The target is a metalloregulator ArsR/SmtB family transcription factor from Streptomyces.

Target sequence: MATFFRALADPTRLKLLEFILGGERTTAECVTHAQISQPRVSVHLSCLTDCGYVTARRDGRRLLYSVGDPRVADLVLLARALAADNATLTCCPRIDPASPQGDDSR

Starting antibody Fv, numbered sequentially along each chain: VH: QVQLVQSGAEVKKPGSSVKVSCKASGGTLLYYTVSWVRQAPGQGLEWMGGIAASDGKTNYAQKFQGRVTITADESSAYMELSSLRSEDTAVYYCATGQWIPGRLYFLYWGQGTLVTVSS VL: DIQMTQSPSTLSASVGDRVTITCRASQNIDDDVAWYQQKPGKAPNLLIYKASTLFTGVPSRFSGSGSGTEFTLTISSLQPDDLATYYCQQVYSGLTFGQGTKVEVK

Here is the predicted structure of the unmutated complex.
């Protein structure tokens, strides 16, 4: 369970998941959306796939990503609602002394 | 889960247009497509078209191409049907769609909006 | 276009009966079928997607089966609350609904 949630702790990876929730997306569309290099996007997409958040299918020369389960959207919506309700709280500094997003865009 | 609330019933004359709204409550439309499905009295369900709220990309059923316009933002979607005829009398539903292993399924539906077209 | 034909058009059954509704596709559509329940005066509700996967919150007395061209929705023990019209939908190519099956509870 902890590894499953840790997959969402990267801001770029969460941004990509939210983008894929909104529709079936190509790798190129994900690259454009995240505004980082394709190899870095591919690593994030592999992580999301390996953890079961998204699935890929081939359509000719391109891969198309979509969510594998409708509960993923429900999970993200609930988390966003809870975070918004607590937006004035100071999150614990001890759990993020350094960004868990070591490959995030610069 | 997202809840969808639609605008109220409308009575329209032939040749006019109608615009039906669909508002998300308790969430965002950015994680879904929004589709419009209608049901004439005593009839089955008919898909009209949809929009991906995140990028505004639309797709229309061929039967309605040219008469229907679908728009959306993160909290609301709208369907406008022009050149109304008596055959357009129906309940119009909005529904959230999600891509689930490469296919689009309609998960959550609004309560419906009756549009009556009478001379 | 892919046509979906439901049978029967209407059925009447008693509380506790096993009810089966059939949907036939005009071509092979793999398992790309959804089932919806529409109670009188209400919007449709998703019951089943991918032919056999129960949607969140749907009672376990509902089940779906089939692949290719023939699909069934089964209610293992009919309840008074199951008074509704049931629709199948193909999502393989385009988005076509069956004509509906009205279930009346005796």
């Amino acid at each position: 369970m902890a590894t499953f949630f840790r997959a969402l702790a990267d801001p770029t990876r969460l941004k990509l998941l939210e983008f894929i929730l909104g529709g079936e997306r190509t790798t190129a569309e994900c690259v454009t959306h995240a505004q980082i290099s394709q190899p870095r996007v591919s690593v994030h997409l592999s992580c999301l796939t390996d953890c079961g958040y998204v699935t890929a299918r081939r359509d000719g020369r391109r891969l198309l990503y979509s969510v594998g389960d409708p509960r993923v959207a429900d999970l993200v919506l609930l988390a966003r609602a809870l975070a918004a309700d607590n937006a004035t709280l100071t999150c614990c500094p001890r759990i993020d002394p350094a960004s868990p997003q070591g490959d995030d865009s610069r | 889960q997202v809840q969808l609330v639609q605008s109220g019933a409308e009575v329209k004359k032939p040749g006019s247009s109608v615009k039906v709204s669909c508002k998300a409550s308790g969430g965002t439309l950015l994680y879904y497509t929004v589709s419009w499905v209608r049901q004439a009295p005593g009839q089955g369900l008919e898909w009209m078209g949809g929009i991906a709220a995140s990028d505004g990309k639309t797709n229309y059923a061929q039967k309605f191409q040219g008469r229907v316009t679908i728009t959306a933002d993160e909290s609301s979607a709208y369907m406008e049907l022009s050149s109304l005829r008596s055959e357009d009398t129906a309940v119009y539903y909005c529904a959230t769609g999600q891509w689930i292993p490469g296919r689009l399924y309609f998960l959550y539906w609004g309560q419906g909006t009756l549009v009556t077209v009478s001379s | 276009d892919i046509q979906m034909t439901q049978s029967p058009s209407t059925l009447s059954a008693s509380v506790g009966d096993r009810v089966t509704i059939t949907c036939r596709a005009s071509q092979n559509i793999d398992d790309d079928v959804a089932w919806y329940q529409q109670k009188p005066g209400k919007a449709p509700n998703l019951l089943i997607y991918k032919a056999s996967t129960l949607f969140t919150g749907v009672p376990s007395r509902f089940s779906g089966s089939g692949s290719g061209t023939e699909f069934t929705l089964t209610i293992s023990s009919l309840q008074p609350d199951d008074l509704a019209t049931y629709y199948c939908q193909q999502v393989y190519s385009g988005l076509t609904f069956g004509q509906g099956t009205k279930v009346e509870v005796k």

All structures and binding outcomes here come from computation, and none has been measured in an experiment.

## Variant 1: VH 30 and 55

The binder with VH Leu30→Glu/Asp55→Asn is predicted to be far weaker than the starting design. In CDR-H1, Leu30 only grazes target Glu18 and Gly22, while Asp55 in CDR-H2 forms a salt bridge with target Arg25. The variant has no reliable pose to inspect. Neutralizing Asp55 and placing an acid near Glu18 could both hurt.

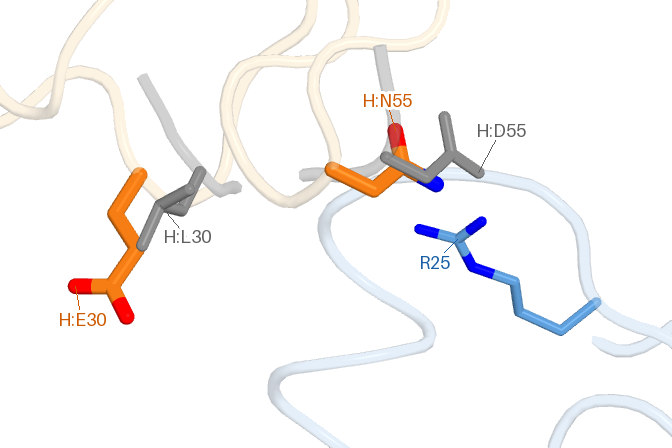
VH Leu30→Glu/Asp55→Asn with target Arg25, showing old side chains in gray, new ones in orange and target residues in blue. In every panel, a dashed line is a polar contact in that particular model; some don't hold up in repeat predictions, and the text doesn't count them.

## Variant 2: VH 31 and VL 55

Consider VH Tyr31→Ile with VL Phe55→Ile, which greatly worsens predicted binding. Tyr31 hydrogen-bonds to target Glu18 and Arg80 and lies against Leu21, Val76 and Leu77. VL Phe55, in CDR-L2, rests on target Pro70. Isoleucine offers neither a ring nor a hydroxyl, but the variant's pose is too uncertain to show which loss matters more.

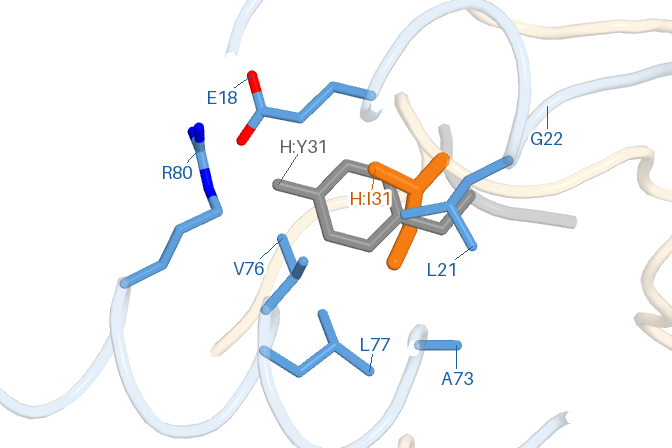
VH Tyr31→Ile with target residues including Glu18, Leu21, Val76, Leu77 and Arg80.

## Variant 3: VH 98

Within the binder, VH Gln98→Ile sharply decreases predicted affinity. Gln98, in CDR-H3, sits against target Val67, and no dependable pose emerges once it is replaced. A hydrophobic neighbor might seem to suit isoleucine, but its branching near the backbone may fit poorly, and it lacks glutamine's polar tip.

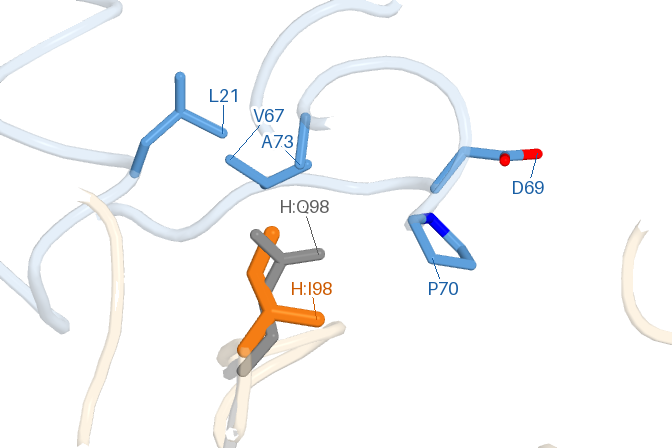
VH Gln98→Ile with target Leu21, Val67, Asp69, Pro70 and Ala73.

## Variant 4: VH 52

Against the starting design, VH Ala52→Thr is predicted to give a better binder. Ala52 in CDR-H2 brushes target Gly22, and threonine also reaches Arg25. The larger side chain may fill a small gap, though such light contacts are a thin explanation. Thr52 is carried forward.

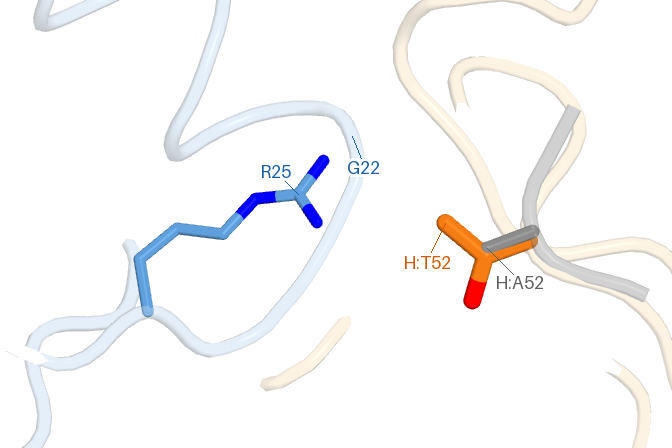
VH Ala52→Thr with target Gly22 and Arg25.

## Variant 5: VH 30

The binder with VH Leu30→Asn is predicted to be comparable to the best design so far. Both side chains only skim target Gly22, which suggests that leucine's hydrophobic surface contributes little here. Leu30 stays for now.

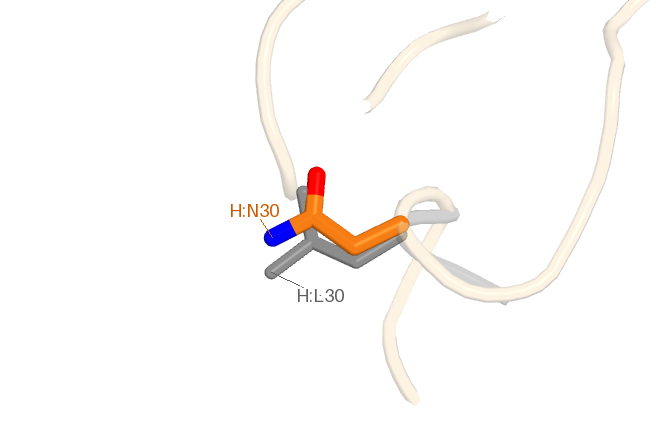
VH Leu30→Asn, with no target residue close enough to be drawn.

## Variant 6: VH 33 and 106

Consider VH Thr33→Val/Phe106→Ile, which improves predicted binding. Position 33 in CDR-H1 grazes target Gly22 before and after, and position 106 in CDR-H3 has no lasting target contact in either form. The contacts do not explain the gain, which might come from how the loops are supported. Both edits are kept.

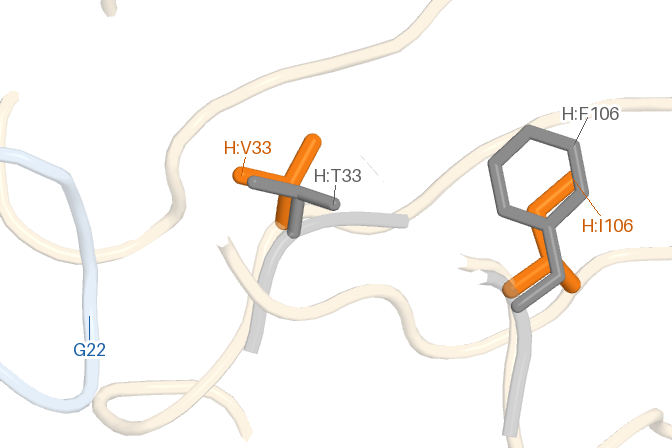
VH Thr33→Val/Phe106→Ile with target Gly22.

## Variant 7: VH 54 and 55

Within the binder, VH Ser54→Glu/Asp55→Pro greatly lowers predicted affinity. Both original residues hold target Arg25, Ser54 by a hydrogen bond and Asp55 by a salt bridge. The variant yields no trustworthy pose. Moving the acid one position along apparently fails to compensate, and proline may also distort CDR-H2.

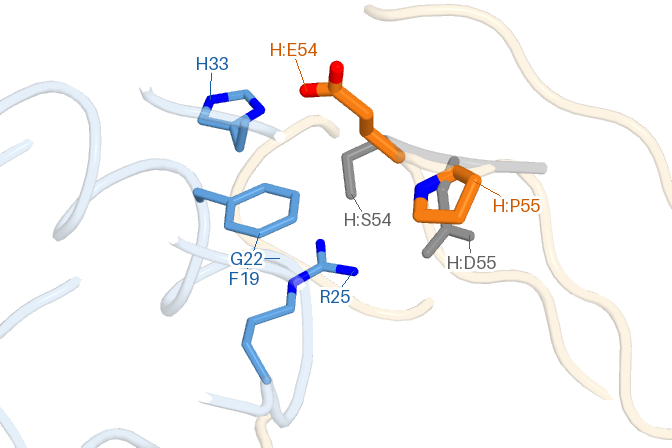
VH Ser54→Glu/Asp55→Pro with target Phe19, Gly22, Arg25 and His33.

## Variant 8: VH 30 and 102

Against the best design so far, VH Leu30→Met/Gly102→Arg is predicted to give a poorer binder. Methionine brushes target Gly22 just as leucine does. In CDR-H3, Arg102 keeps glycine's backbone hydrogen bond to target Glu24 and adds contact with target Arg57. Bringing two positive side chains together, or losing glycine's flexibility, could be the cost, though neither edit is tested alone.

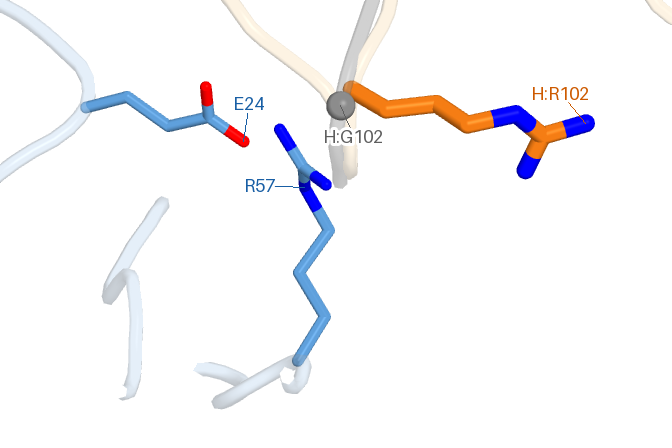
VH Gly102→Arg with target Glu24 and Arg57.

## Variant 9: VH 31 and 33

The binder with VH Tyr31→Trp/Val33→Phe is predicted to be far weaker than the best design so far. Tryptophan still covers target Leu21, Val76 and Leu77, but only presses against Glu18 and Arg80, where tyrosine makes hydrogen bonds. Phe33 loses valine's light touch on target Gly22, and VH Tyr32 loses contact with target Leu77. The missing hydrogen bonds are a likely cause, although two larger rings may also crowd CDR-H1.

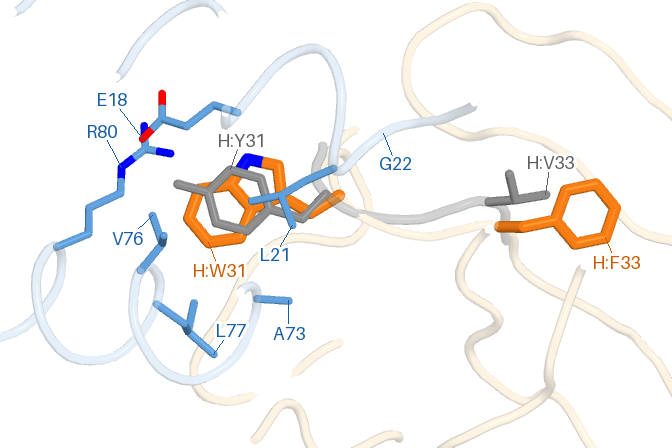
VH Tyr31→Trp/Val33→Phe with target residues including Glu18, Gly22, Leu77 and Arg80.

## Variant 10: VH 28 and 31

Consider VH Thr28→Leu/Tyr31→Gly, which makes predicted binding much worse. Thr28 in CDR-H1 has only marginal contact with target Leu77, whereas glycine at 31 removes the whole side chain that links target Glu18, Arg80 and the nearby hydrophobic patch. That is the more obvious suspect, but there is no reliable pose to confirm it.

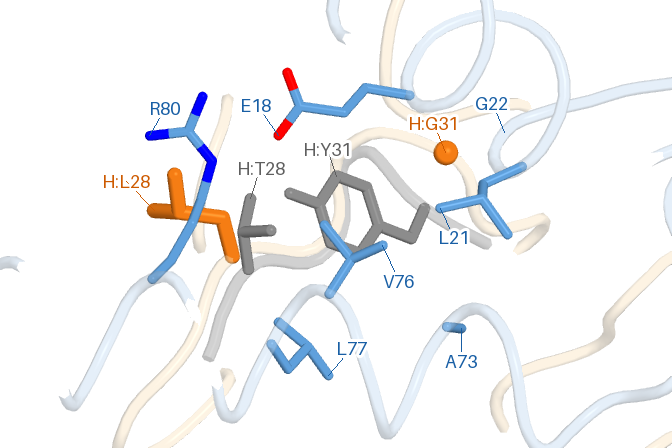
VH Thr28→Leu/Tyr31→Gly laid onto the earlier design's pose, with target residues including Glu18, Leu21, Leu77 and Arg80.

## Variant 11: VH 27 and 108

Within the binder, VH Gly27→Val/Tyr108→Asn decreases predicted affinity. Val27 in CDR-H1 turns a glancing contact with target Leu77 into real packing. In CDR-H3, however, Tyr108 hydrogen-bonds to target Asp74, and the shorter asparagine makes no steady contact. The added packing seems not to repay that loss, or valine may strain a loop that suits glycine.

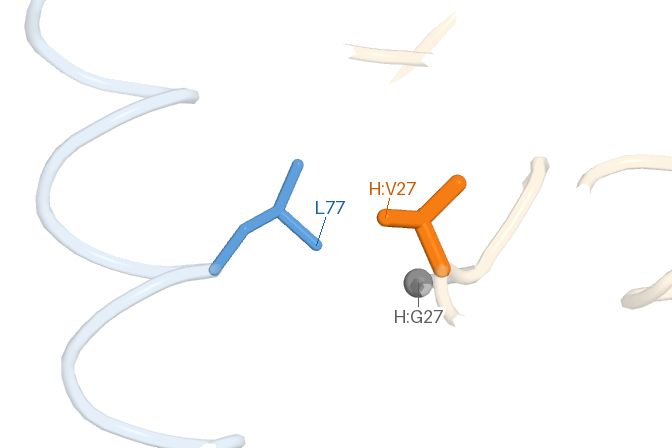
VH Gly27→Val with target Leu77.

## Variant 12: VH 52 and 106

Against the best design so far, VH Thr52→Ala/Ile106→Phe is predicted to leave a poorer binder. Both edits restore starting residues. Ala52 gives up the slight contact with target Arg25, and position 106 still has no steady partner. A new backbone hydrogen bond from VH Gln1 to target Asp74 does not rescue the variant. The result agrees with variant 4, though it says little about position 106 alone.

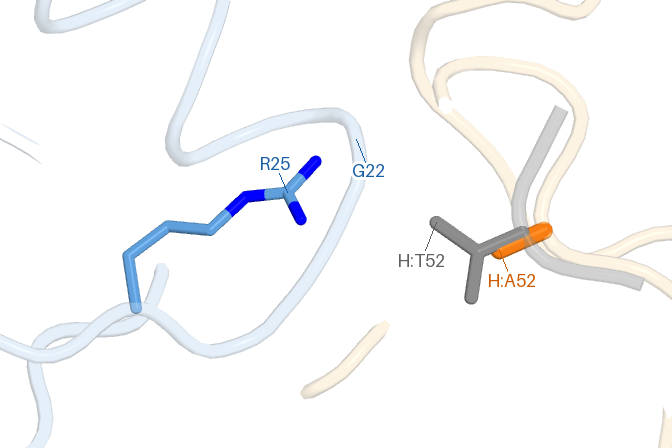
VH Thr52→Ala with target Gly22 and Arg25.

## Variant 13: VH 31

The binder with VH Tyr31→His is predicted to be much weaker than the best design so far. Histidine keeps the hydrogen bond to target Glu18 and the contact with Leu21, but loses the bond to Arg80 and the packing against Val76 and Leu77. This single edit isolates the position, and suggests that a smaller polar ring cannot span everything tyrosine does.

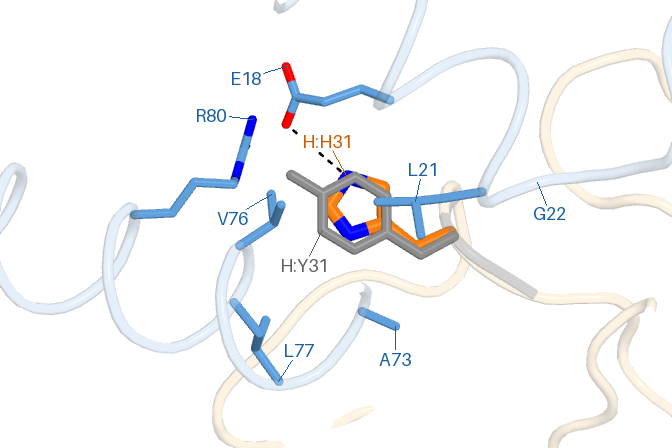
VH Tyr31→His with target residues including Glu18, Leu21, Val76, Leu77 and Arg80.

## Variant 14: VH 52 and 55

Consider VH Thr52→Ser/Asp55→Asn, which worsens predicted binding. Ser52 gains a hydrogen bond to the backbone of target Gly22 but no longer brushes Arg25. Asn55 has only faint contact with Arg25, where aspartate forms a salt bridge. Since asparagine has nearly the same shape, the lost charge is a plausible cause, with the serine edit as a possible contributor.

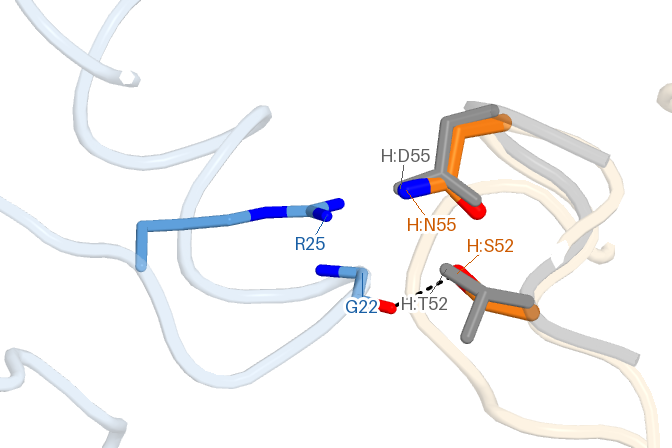
VH Thr52→Ser/Asp55→Asn with target Gly22 and Arg25.

## Variant 15: VH 30 and 101

Within the binder, VH Leu30→Asn/Pro101→His greatly increases predicted affinity. Asn30 still just skims target Gly22. In CDR-H3, Pro101 rests on target Thr55. Histidine keeps that contact, adds packing against Gly68, and forms hydrogen bonds involving the backbone with Ser66, Val67 and Gly68. VH Gly102 shifts its backbone bond from target Glu24 to Ser66, while VH Arg103 comes close to the like-charged target Arg57.

Unlike proline, histidine has a backbone NH and a polar ring, which probably let the loop pair with the edge of the target strand. Because Leu30→Asn alone made little difference in variant 5, His101 is the likelier source of the gain. Both edits are carried forward.

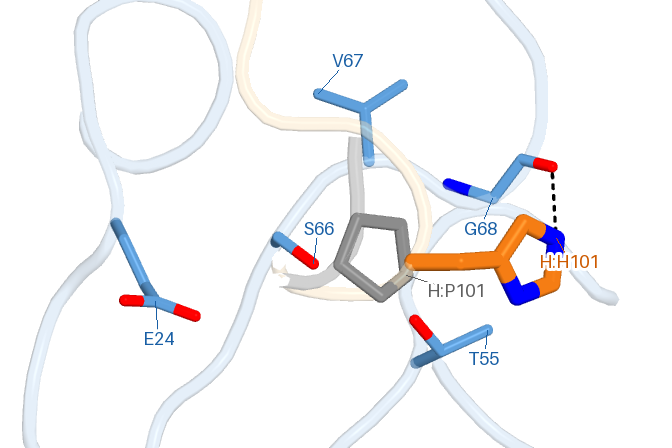
VH Pro101→His with target Glu24, Thr55, Ser66, Val67 and Gly68.

## Variant 16: VH 55 and VL 49

Against the best design so far, VH Asp55→Met with VL Tyr49→His is predicted to give a far poorer binder. Met55 lies against target Arg25 but cannot form a salt bridge. VL His49, a framework residue, keeps tyrosine's contact with target Pro70. Elsewhere, VH Lys57 loses its salt bridge to target Glu29, and VH Gln98 loses its hydrogen bond to the backbone of target Leu21. These polar losses seem to outweigh new packing of VH Tyr31 against target Arg80, though the two edits cannot be separated.

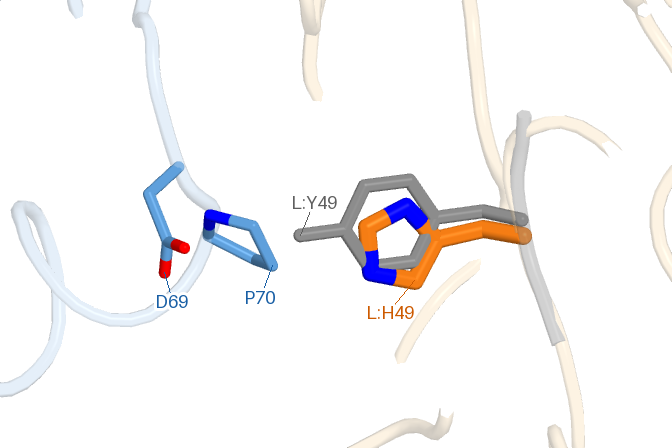
VL Tyr49→His with target Asp69 and Pro70.

## Variant 17: VH 54 and 98

The binder with VH Ser54→Thr/Gln98→Leu is predicted to be weaker than the best design so far. Thr54 preserves the hydrogen bond to target Arg25. Leu98 packs more widely than glutamine, against target Leu21, Val67, Pro70 and Ala73, but cannot hydrogen-bond to the Leu21 backbone. The salt bridge from VH Lys57 to target Glu29 also disappears. Together with variant 3, this suggests that position 98 benefits from a polar tip despite its hydrophobic surroundings.

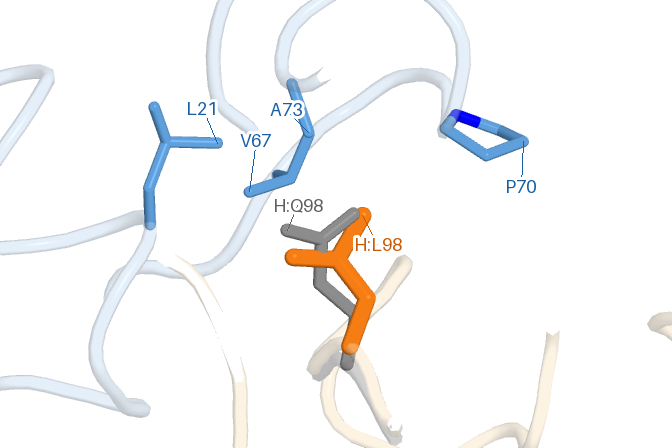
VH Gln98→Leu with target Leu21, Val67, Pro70 and Ala73.

## Variant 18: VH 30 and 99

Consider VH Asn30→Leu/Trp99→Leu, which sharply worsens predicted binding. Position 30 still grazes target Gly22. In CDR-H3, Leu99 retains tryptophan's contacts with target Gly23 and Glu24 and its backbone pairing with Val67, and VH Arg103 no longer sits close to target Arg57. These contacts do not account for the drop. Given the earlier tolerance of either residue at 30, the broad tryptophan ring may matter for covering the surface or shaping the loop.

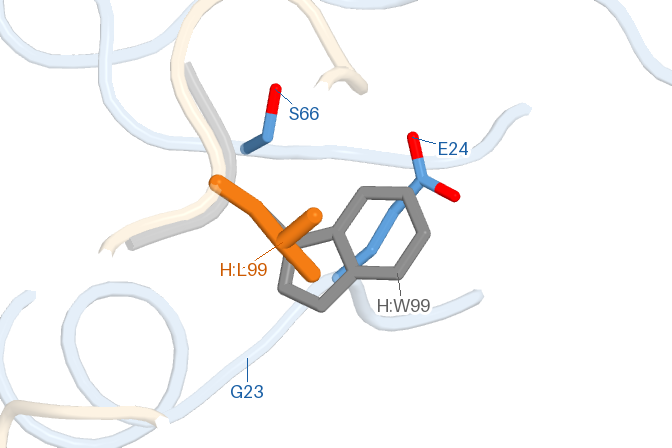
VH Trp99→Leu with target Gly23, Glu24 and Ser66.

## What the predictions favor

The best design overall is variant 15, carrying VH Leu30→Asn/Thr33→Val/Ala52→Thr/Pro101→His/Phe106→Ile. It is predicted to bind far better than the starting design, and its interface is modelled with confidence.

Final sequence: VH: QVQLVQSGAEVKKPGSSVKVSCKASGGTLNYYVVSWVRQAPGQGLEWMGGITASDGKTNYAQKFQGRVTITADESSAYMELSSLRSEDTAVYYCATGQWIHGRLYILYWGQGTLVTVSS VL: DIQMTQSPSTLSASVGDRVTITCRASQNIDDDVAWYQQKPGKAPNLLIYKASTLFTGVPSRFSGSGSGTEFTLTISSLQPDDLATYYCQQVYSGLTFGQGTKVEVK

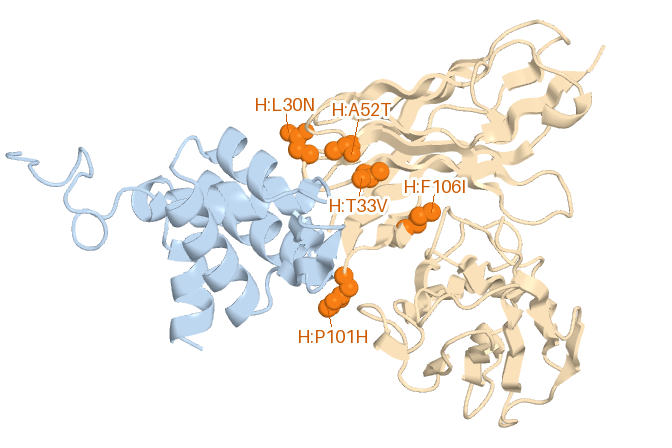
The final complex, with the target in pale blue, the binder in pale orange and side chains that differ from the start as orange spheres.

On the target's helices, the predictions favor tyrosine at VH 31, whose ring covers Leu21, Val76 and Leu77 while it hydrogen-bonds to Glu18 and Arg80. Target Arg25 is best served by an acid at VH 55, supported by a small hydroxyl side chain at 54 and threonine at 52. VH Lys57 adds a salt bridge to target Glu29.

Along target Ser66 to Gly68, the predictions favor a CDR-H3 that can make backbone hydrogen bonds, with tryptophan at 99, histidine at 101 and glycine at 102. VH Gln98 and Tyr108 supply polar links to the target's Leu21 backbone and Asp74. Target Pro70 sits among hydrophobic and aromatic side chains from VH Ile100 and Leu107 and VL Tyr49 and Phe55. VH Val33 and Ile106 help as a pair for reasons the contacts leave open, while VH 30 accepts leucine or asparagine.

The changes to avoid are replacing VH Tyr31, removing the charge at VH 55, shrinking VH Trp99 and putting arginine at VH 102, although only the first is tested alone. More generally, the predictions disfavor trading this interface's hydrogen bonds and salt bridges for extra hydrophobic contact.